Antibody Fv variants against a HicB-like antitoxin

The surface this antibody Fv covered on the HicB-like antitoxin domain-containing protein ran from a set of beta strands onto a neighbouring helix. The strands presented aromatic, small and acidic side chains along with exposed backbone, while the helix mixed aliphatic and polar residues. All structures and binding effects described here were computed, and none was measured.

Target sequence: MRDLITTAEIWKEGSMYTSYCPELDIASCGHTQEEARKNLREVIAIQLEETEKLGTLDDLLNESGYTREGNVIKTGKKIVCFEEIRIPVSIQ

Starting Fv: VH: QVQLVQSGAEVKKPGSSVKVSCKASGYNFLNYVINWVRQAPGQGLEYLGIINPVVGFTNYNEKFKGRVTITADKSTSTAYMELSSLRSEDTAVYYCARNNGLRLKHAYEKDVWGQGTMVTVSS VL: DVVMTQSPLSLPVTLGQPASISCRSSQSVVNRRGVNSLYWFQQRPGQSPRRLIYQASNRDSGVPDRFSGSGSGTDFTLKISRVEAEDVGVYYCMQNLIWTGTFGQGTKLEIK

Computed backbone of the complex, before any changes:
């Protein structure tokens, strides 16, 4: 058993929450933020299990930028921050 | 190869319920959302709702919320749509469909539709 | 809710002539990844619907290149450059930005 460390982006559109893993281009949804997060984790787990059964897991991980480090699978790209920045513009 | 096969036509009385099945084959049922859509005679297409079969998550068209229940059976790769408190205006062909996988950037896979199930509601 | 409005609702066309169908959404159907969640479907008489165009402008495989989609945000167009007899049917636009989709009213294309 291994752990996957990856990115989850969650946003609200109307009454629905969308959850998204940009590294894998996998989306899910929920009626709450917590449900959307939970559903995304389960979808990703199933996708990885299916690619392993098909013998294509290493190709998927390499193409998506993941590496295995002991019991952890993670991306070599590290997100260090997300920030809101204010940019004055001279437009109407 | 990739198929959605629906249960047969049904004739129902007002106030009763109908449950339509949609059996998937030729692909991994758990990787796709199943959509339910209906079409009254001579009318356009109308969504009922969706199910994510991995987790059983559903979202319904508000028009049918409270009367529609969509479920999935992972072991048989079958989705179900149940519509209760039937009225004559619920007479329609009911379709299940798989449009895309769970992706935001790519929709290149062909859609797959069931053959449709005629539900007739008459007294 | 996102309302999809098609025009015209009835479209008689002479064989070999172009046809154009408009679809307007009540709000932008662009998702957070910048993709138009807008699709065009064809339903031939007596058949299940089938998708022609995904994400506003991409033809599905097997769809003739006389079909093209264009537009962005709220205004979309399906064009048929030269209508053929097999193109008779009803055409629907659909959005699924918030997962459960919404169809336009449909446009019935007939050969006159």
């Amino acid at each position: 058993m291994r752990d996957l460390i990856t990115t989850a982006e969650i946003w609200k559109e109307g009454s629905m929450y969308t959850s998204y893993c940009p590294e894998l281009d996998i989306a899910s949804c929920g009626h709450t933020q917590e449900e959307a997060r939970k559903n995304l984790r389960e979808v990703i787990a199933i996708q990885l299990e299916e690619t392993e059964k098909l013998g294509t897991l290493d190709d998927l991980l390499n193409e998506s930028g993941y590496t295995r480090e002991g019991n952890v699978i993670k991306t070599g790209k590290k997100i260090v921050c997300f920030e809101e920045i204010r940019i004055p513009v001279s437009i109407q | 190869q990739v198929q959605l096969v629906q249960s047969g036509a049904e004739v129902k009385k007002p106030g009763s319920s109908v449950k339509v099945s949609c059996k998937a084959s030729g692909y991994n049922f758990l990787n796709y959302v199943i959509n339910w859509v209906r079409q009254a005679p001579g009318q356009g297409l109308e969504y009922l709702g969706i199910i994510n079969p991995v987790v059983g998550f559903t979202n319904y068209n508000e028009k049918f919320k409270g009367r529609v229940t969509i479920t999935a059976d992972k072991s048989t790769s079958t989705a179900y749509m149940e519509l209760s408190s039937l009225r004559s205006e619920d007479t329609a062909v009911y379709y299940c469909a798989r449009n895309n996988g769970l992706r935001l950037k790519h929709a290149y896979e062909k859609d797959v539709w069931g053959q449709g199930t005629m539900v007739t509601v008459s007294s | 809710d996102v309302v999809m409005t098609q025009s015209p609702l009835s479209l008689p066309v002479t064989l070999g002539q172009p046809a154009s169908i408009s679809c307007r959404s009540s709000q932008s159907v662009v998702n957070r990844r910048g993709v138009n969640s807008l699709y065009w479907f064809q339903q031939r008489p007596g058949q299940s619907p089938r998708r022609l165009i995904y994400q506003a402008s991409n033809r599905d495989s097997g769809v003739p290149d006389r079909f093209s989609g264009s537009g962005s945000g709220t205004d979309f167009t399906l064009k048929i450059s030269r209508v053929e007899a097999e193109d008779v049917g009803v055409y629907y636009c659909m959005q699924n930005l918030i997962w459960t989709g919404t169809f336009g009213q449909g446009t019935k294309l007939e050969i006159k």

Numbering is sequential along each chain and follows no antibody scheme. Binder residues are marked heavy or light. Each variant was built on the baseline, meaning the best design up to that point, and compared with it.

1. Light Ile98Ser left the predicted affinity about where it was. In CDR-L3, isoleucine had rested against target Glu13, whereas serine only grazed target Glu13 and Met16. Elsewhere, heavy His106 gained a hydrogen bond to target Asp25 and heavy Asn28 lost its packing against target Glu50. The starting design remained the baseline.

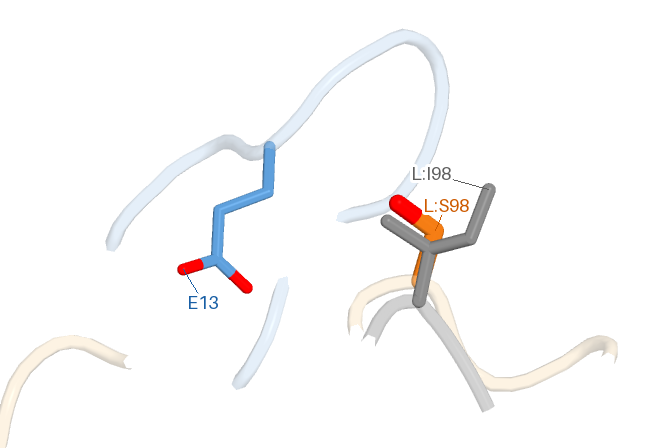
Light Ile98Ser beside target Glu13, with the old side chain in gray, the new one in orange and the target in blue. Only one of the repeated predictions is pictured each time, with dashes for its possible hydrogen bonds; the text goes by what most predictions agree on, which may be fewer bonds.

2. Light Ile98Gly made no appreciable difference to the modelled interaction. Glycine had only marginal contact with target Glu13 and Met16. Together with the serine result, this suggested that the isoleucine side chain contributed little, and the mutation was not kept.

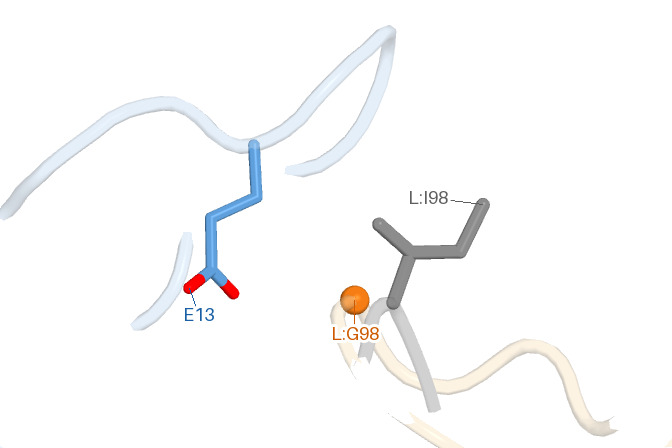
Light Ile98Gly beside target Glu13.

3. Light Arg32Phe was predicted to stabilize the complex greatly. Arginine in this CDR-L1 position had leaned only on target Trp11. Phenylalanine spread across target Trp11, Glu13, Thr18 and Tyr20 and added a backbone hydrogen bond to Glu13. A flat, nonpolar ring probably covered this partly aromatic strand surface better than a flexible, charged chain. The heavy chain's contacts also shifted, with heavy Asn31 bonding to target Gln47 and heavy Asn28 leaving target Glu50. This variant became the baseline.

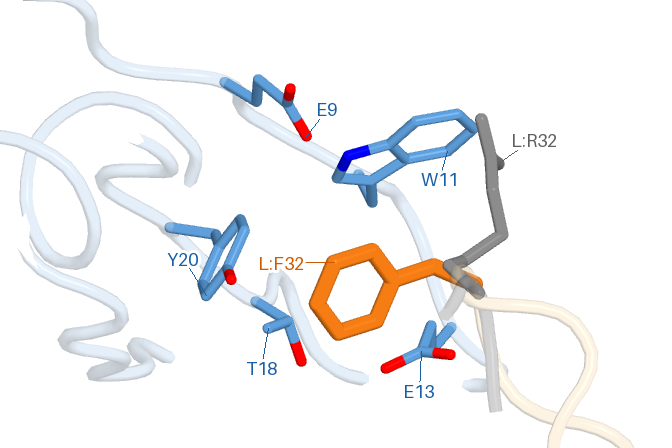
Light Arg32Phe among target Glu9, Trp11, Glu13, Thr18 and Tyr20.

4. With heavy Phe57Met/light Arg33Ile, the modelled interaction got weaker. Methionine in CDR-H2 retained the contacts with target Cys29, Gly30, His31 and Glu35 but missed target Met16, which the ring had reached. Light Ile33 lay against target Tyr20, as arginine had. Losing the ring, the charge or both could have been responsible, and neither mutation was kept.

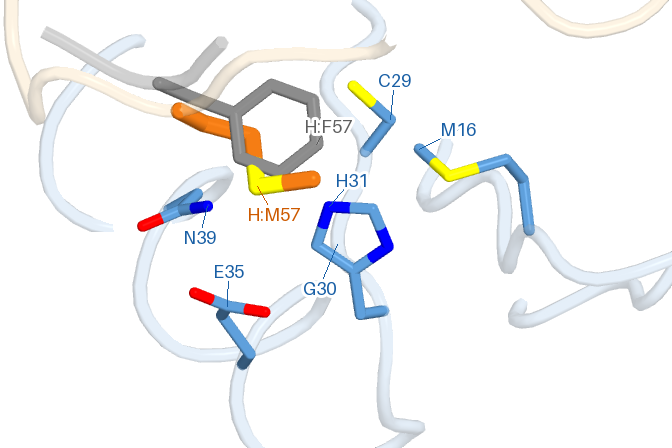
Heavy Phe57Met with target Met16, Cys29, Gly30, His31, Glu35 and Asn39.

5. Heavy Arg103Leu/light Phe32Val was expected to reduce affinity sharply. In the baseline, heavy Arg103 of CDR-H3 touched target Ile26, and light Phe32 covered the patch around target Trp11 and Tyr20. The variant could not be placed reliably on the target, so its contacts were unknown. Valine may have been too small for that patch, but its effect could not be separated from that of the heavy-chain mutation.

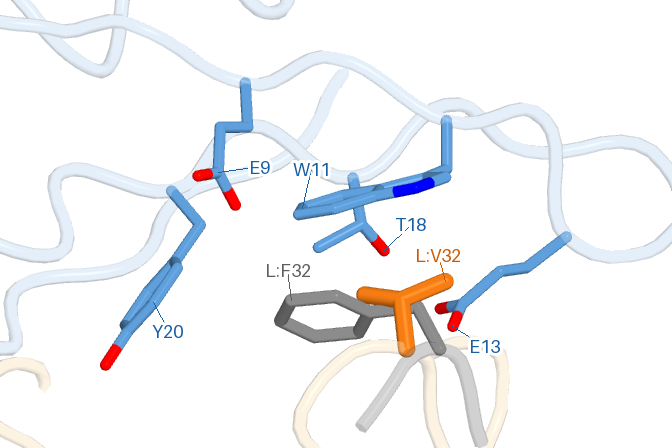
Light Phe32Val with target Glu9, Trp11, Glu13, Thr18 and Tyr20.

6. Heavy Lys105His was predicted to destabilize the complex. Lysine in CDR-H3 had sat against target Asp25 and hydrogen-bonded to it through the backbone. Histidine preserved both contacts and added another hydrogen bond to the same aspartate. The contacts therefore did not explain the loss, and lysine stayed.

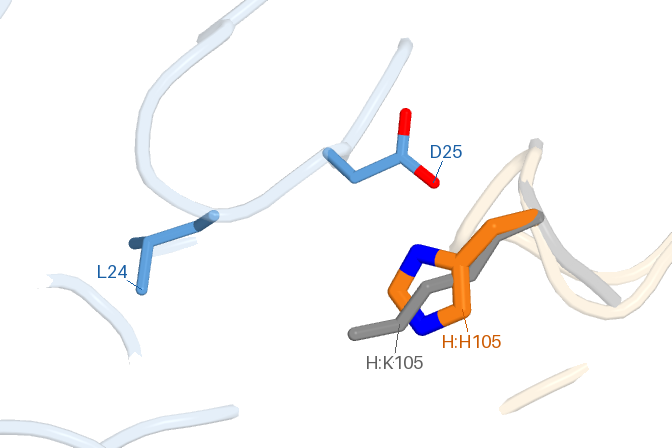
Heavy Lys105His beside target Leu24 and Asp25.

7. Heavy Phe57Val/light Ile98Val weakened the modelled interaction. Heavy Val57 reached only target Cys29, giving up target Met16, Gly30, His31 and Glu35, while light Val98 loosened the contact with target Met16. Because light position 98 had tolerated serine and glycine, the missing ring was the likelier cause, although those earlier variants had a different baseline.

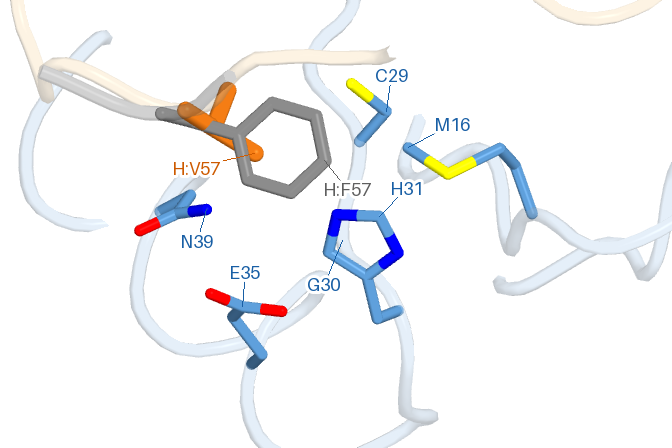
Heavy Phe57Val with target Met16, Cys29, Gly30, His31, Glu35 and Asn39.

8. For light Arg33Leu, the expectation was reduced affinity. Arginine in CDR-L1 had lain against target Tyr20, which the shorter leucine hardly reached. A backbone-to-backbone hydrogen bond between heavy Leu104 and target Asp25 also disappeared, though heavy His106 gained a bond to that aspartate. Arginine's length or charge may have suited this edge of the site, and it was retained.

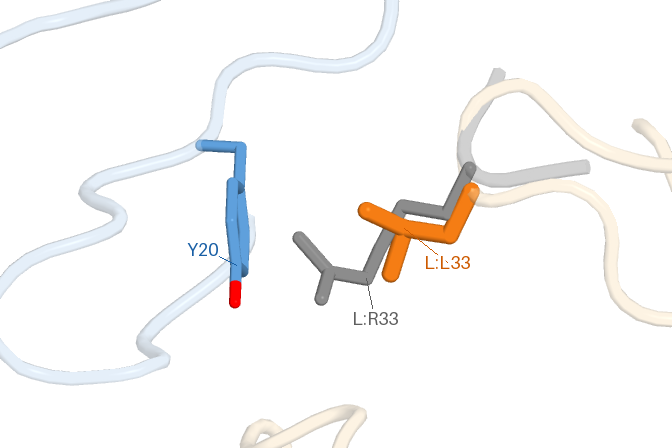
Light Arg33Leu beside target Tyr20.

9. The modelled interaction got weaker with light Asn31Met. Both residues merely brushed target Glu13, so the differences lay elsewhere. Heavy Asn31 lost its hydrogen bond to target Gln47, and heavy Leu104 lost its contact with target Ala27 and its backbone pairing with target Asp25. Gains that included a salt bridge from light Arg33 to target Glu9 apparently did not compensate. An indirect effect through the shape of CDR-L1 was one possible reading.

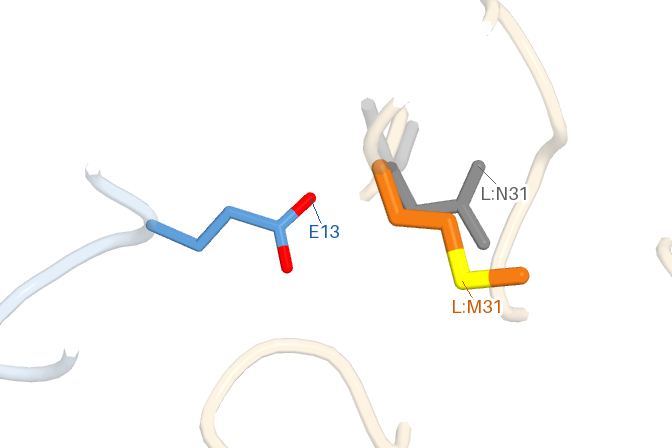
Light Asn31Met beside target Glu13.

10. Heavy Lys105Arg was expected to reduce affinity. Arginine kept the packing and backbone hydrogen bond with target Asp25 and even formed a salt bridge to it, leaving no evident cause in the contacts. Since arginine preserved the positive charge, charge alone could not account for lysine faring better than both of its replacements.

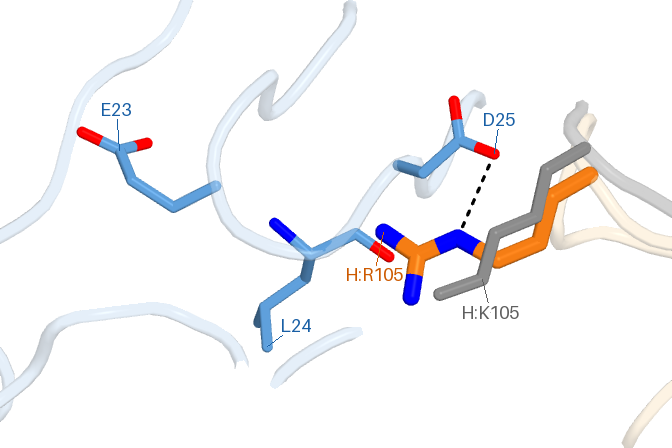
Heavy Lys105Arg near target Glu23, Leu24 and Asp25.

11. Light Trp99Arg was predicted to destabilize the complex severely. The CDR-L3 tryptophan had hydrogen-bonded to target Thr18 and covered target Ala27, Ser28 and Cys29, whereas arginine found no consistent contact. Other contacts went too, including the backbone hydrogen bond from heavy Leu104 to target Asp25. The broad indole probably fitted over these small strand residues and helped seat the neighbouring loops.

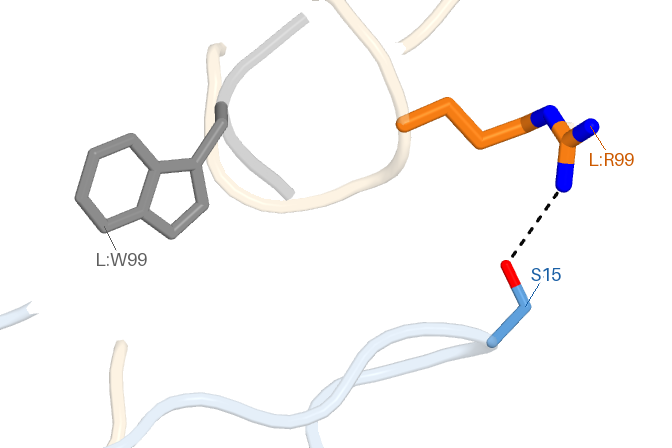
Light Trp99Arg near target Ser15, with the old binder laid onto the new pose.

12. Heavy Leu104Ile/light Arg33Val made the modelled interaction much weaker. Heavy Ile104 still touched target Tyr20 and Ala27 and kept a backbone hydrogen bond to target Asp25, but no longer paired with that residue's backbone. Light Val33 stayed against target Tyr20, and heavy Asn28 and His106 gained contacts. These modest changes did not explain so large a drop. Both new residues branch at the beta carbon, which may have strained their loops, but neither was tried alone.

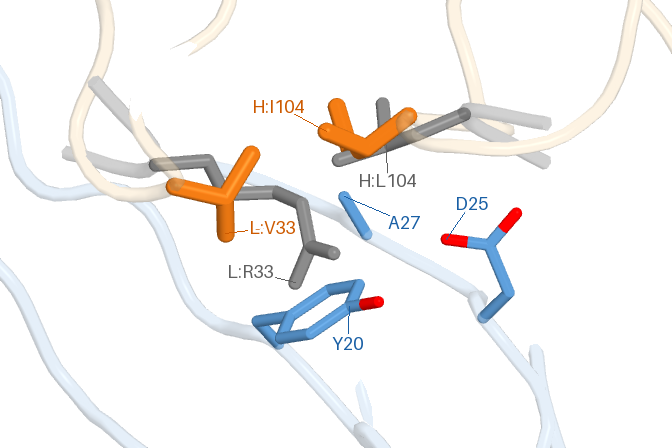
Heavy Leu104Ile/light Arg33Val with target Tyr20, Asp25 and Ala27.

13. Reduced affinity was the prediction for heavy Thr58Gln. Threonine in CDR-H2 had been only loosely in contact with target His31, and glutamine made a backbone hydrogen bond to it. Such a bond does not require a glutamine side chain, and the contacts offered no reason for the decline. Threonine stayed.

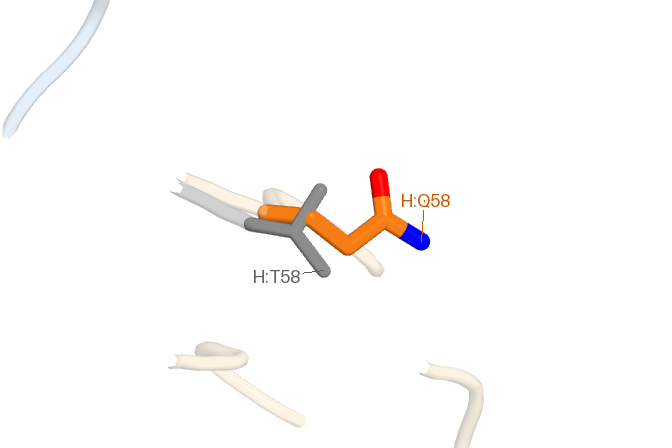
Heavy Thr58Gln, with no target residue near enough to be drawn.

14. Light Phe32Tyr was expected to reduce affinity substantially. Tyrosine met the same target residues, Trp11, Glu13, Thr18 and Tyr20, and kept the backbone hydrogen bond to Glu13, so the contact pattern was no guide. The only chemical difference was a hydroxyl, which may have been crowded or stripped of water without gaining a partner. An aromatic ring was evidently not the only requirement here.

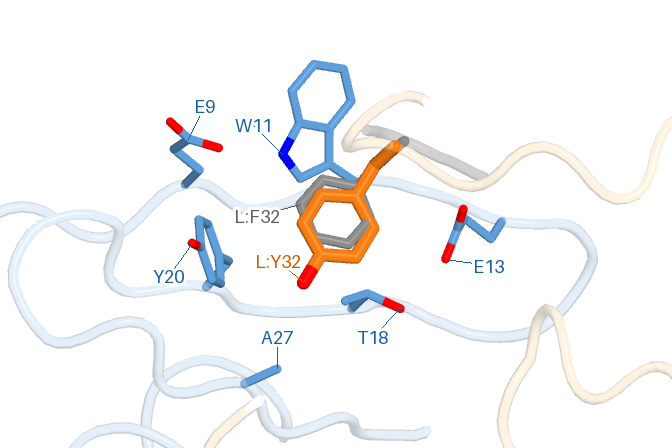
Light Phe32Tyr among target Glu9, Trp11, Glu13, Thr18, Tyr20 and Ala27.

15. Heavy Phe57Ser was predicted to destabilize the complex. Serine only skimmed target Cys29, Glu35 and Asn39, abandoning the ring's broad coverage around target Met16, Gly30 and His31. A new salt bridge between heavy Lys105 and target Glu63 did not make up the difference. This single mutation supported what the methionine and valine variants had suggested, that a large, flat side chain suited the patch.

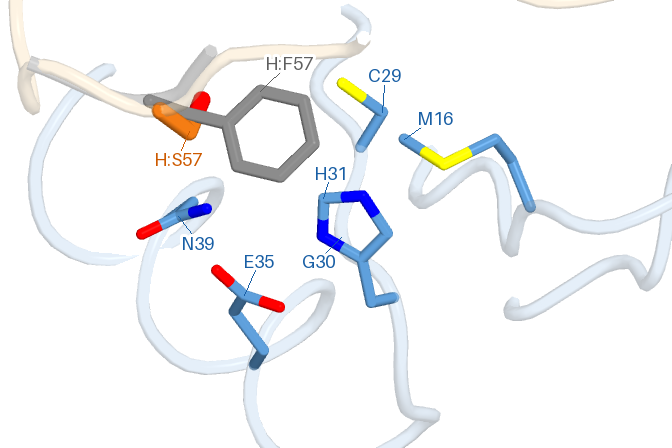
Heavy Phe57Ser with target Met16, Cys29, Gly30, His31, Glu35 and Asn39.

16. With heavy Asn31Val/heavy Val54Tyr, the modelled interaction got stronger. Both positions faced the target helix. In CDR-H1, asparagine had hydrogen-bonded to target Gln47; valine bonded to it through the backbone and also packed against target Ile46 and Glu50. In CDR-H2, valine had touched target Val43 and Ile46, while tyrosine lay against target Glu42 and Ile46. Heavy Asn28 regained target Glu50, although a few contacts elsewhere were lost. Fuller coverage of the helix was a plausible explanation, and both mutations entered the baseline.

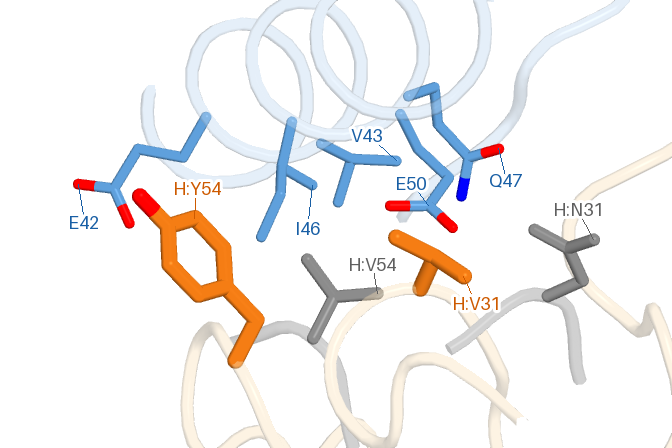
Heavy Asn31Val/heavy Val54Tyr with target Glu42, Val43, Ile46, Gln47 and Glu50.

17. Heavy Tyr54Val, a reversion that left heavy Val31 in place, was predicted to destabilize the complex greatly. Valine still reached target Glu42 and Ile46, but heavy Val31 lost its hydrogen bond to target Gln47 and its packing against target Glu50. This isolated the tyrosine as important in this background and suggested that heavy Val31 was not enough alone. The larger ring may have both covered the helix and held CDR-H1 in position, and it was retained.

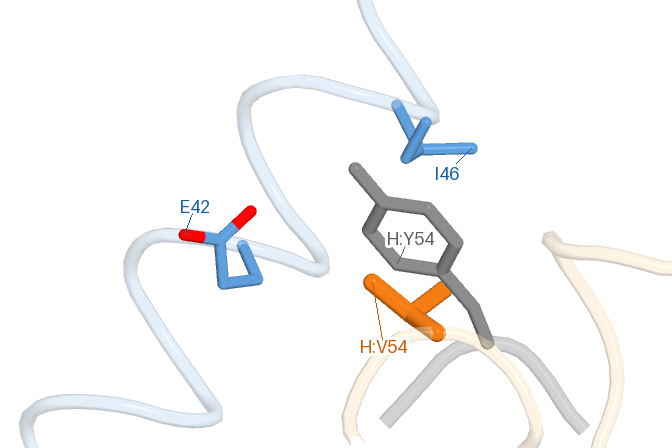
Heavy Tyr54Val beside target Glu42 and Ile46.

18. Heavy Leu104Pro was expected to enhance affinity. Proline kept leucine's contacts with target Tyr20 and Ala27 and packed against target Asp25, but lost the backbone hydrogen bond to it, consistent with proline having no amide hydrogen. Next door, heavy Arg103 gained a hydrogen bond to the backbone of target Leu24 and a contact with target Gln47. Proline's restricted backbone may have held CDR-H3 in a shape suited to the strand, which leucine and isoleucine would not enforce. The mutation was carried forward.

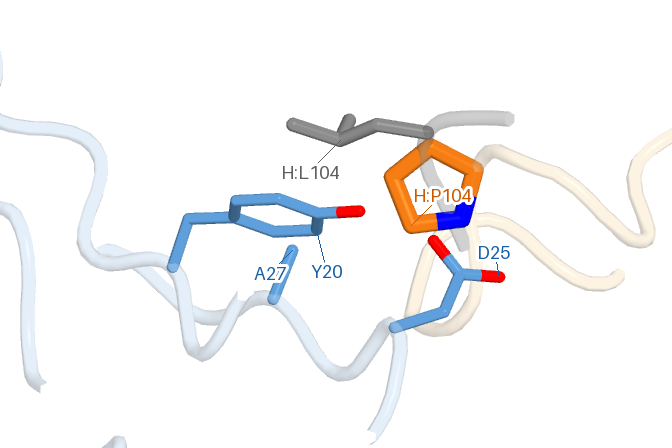
Heavy Leu104Pro with target Tyr20, Asp25 and Ala27.

The best design overall was variant 18, carrying heavy Asn31Val/Val54Tyr/Leu104Pro and light Arg32Phe. Its interface was modelled with confidence, and its predicted interaction was far stronger than that of the starting Fv.

Final Fv: VH: QVQLVQSGAEVKKPGSSVKVSCKASGYNFLVYVINWVRQAPGQGLEYLGIINPYVGFTNYNEKFKGRVTITADKSTSTAYMELSSLRSEDTAVYYCARNNGLRPKHAYEKDVWGQGTMVTVSS VL: DVVMTQSPLSLPVTLGQPASISCRSSQSVVNFRGVNSLYWFQQRPGQSPRRLIYQASNRDSGVPDRFSGSGSGTDFTLKISRVEAEDVGVYYCMQNLIWTGTFGQGTKLEIK

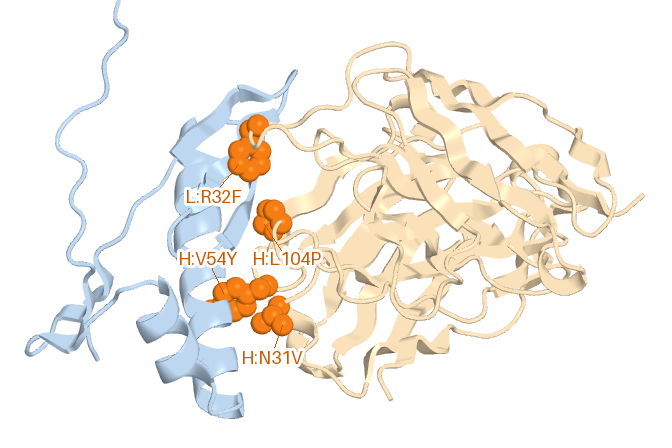
The whole final complex, with the target in pale blue, the binder in pale orange and the side chains that differ from the start as orange spheres.

For a binder to this target, the predictions favored large rings over the strands: light Phe32 on the patch around target Trp11 and Tyr20, light Trp99 across target Ala27 to Cys29, and heavy Phe57 around target Met16 and His31. On the helix, they favored heavy Tyr54 accompanied by heavy Val31, both against target Ile46. In CDR-H3, where heavy Leu102 paired backbone to backbone with target Ala27, they preferred heavy Pro104 and Lys105 beside target Asp25. Light Arg33, light Asn31 and heavy Thr58 were best left alone, while light position 98 tolerated small residues in the starting background.

The predictions went against shrinking those rings, putting arginine in their place at light positions 32 and 99, or adding a hydroxyl to light Phe32. They also gave no reward for extra polar contacts from heavy position 105 to target Asp25, so an added hydrogen bond or salt bridge was not, by itself, a sign of higher predicted affinity.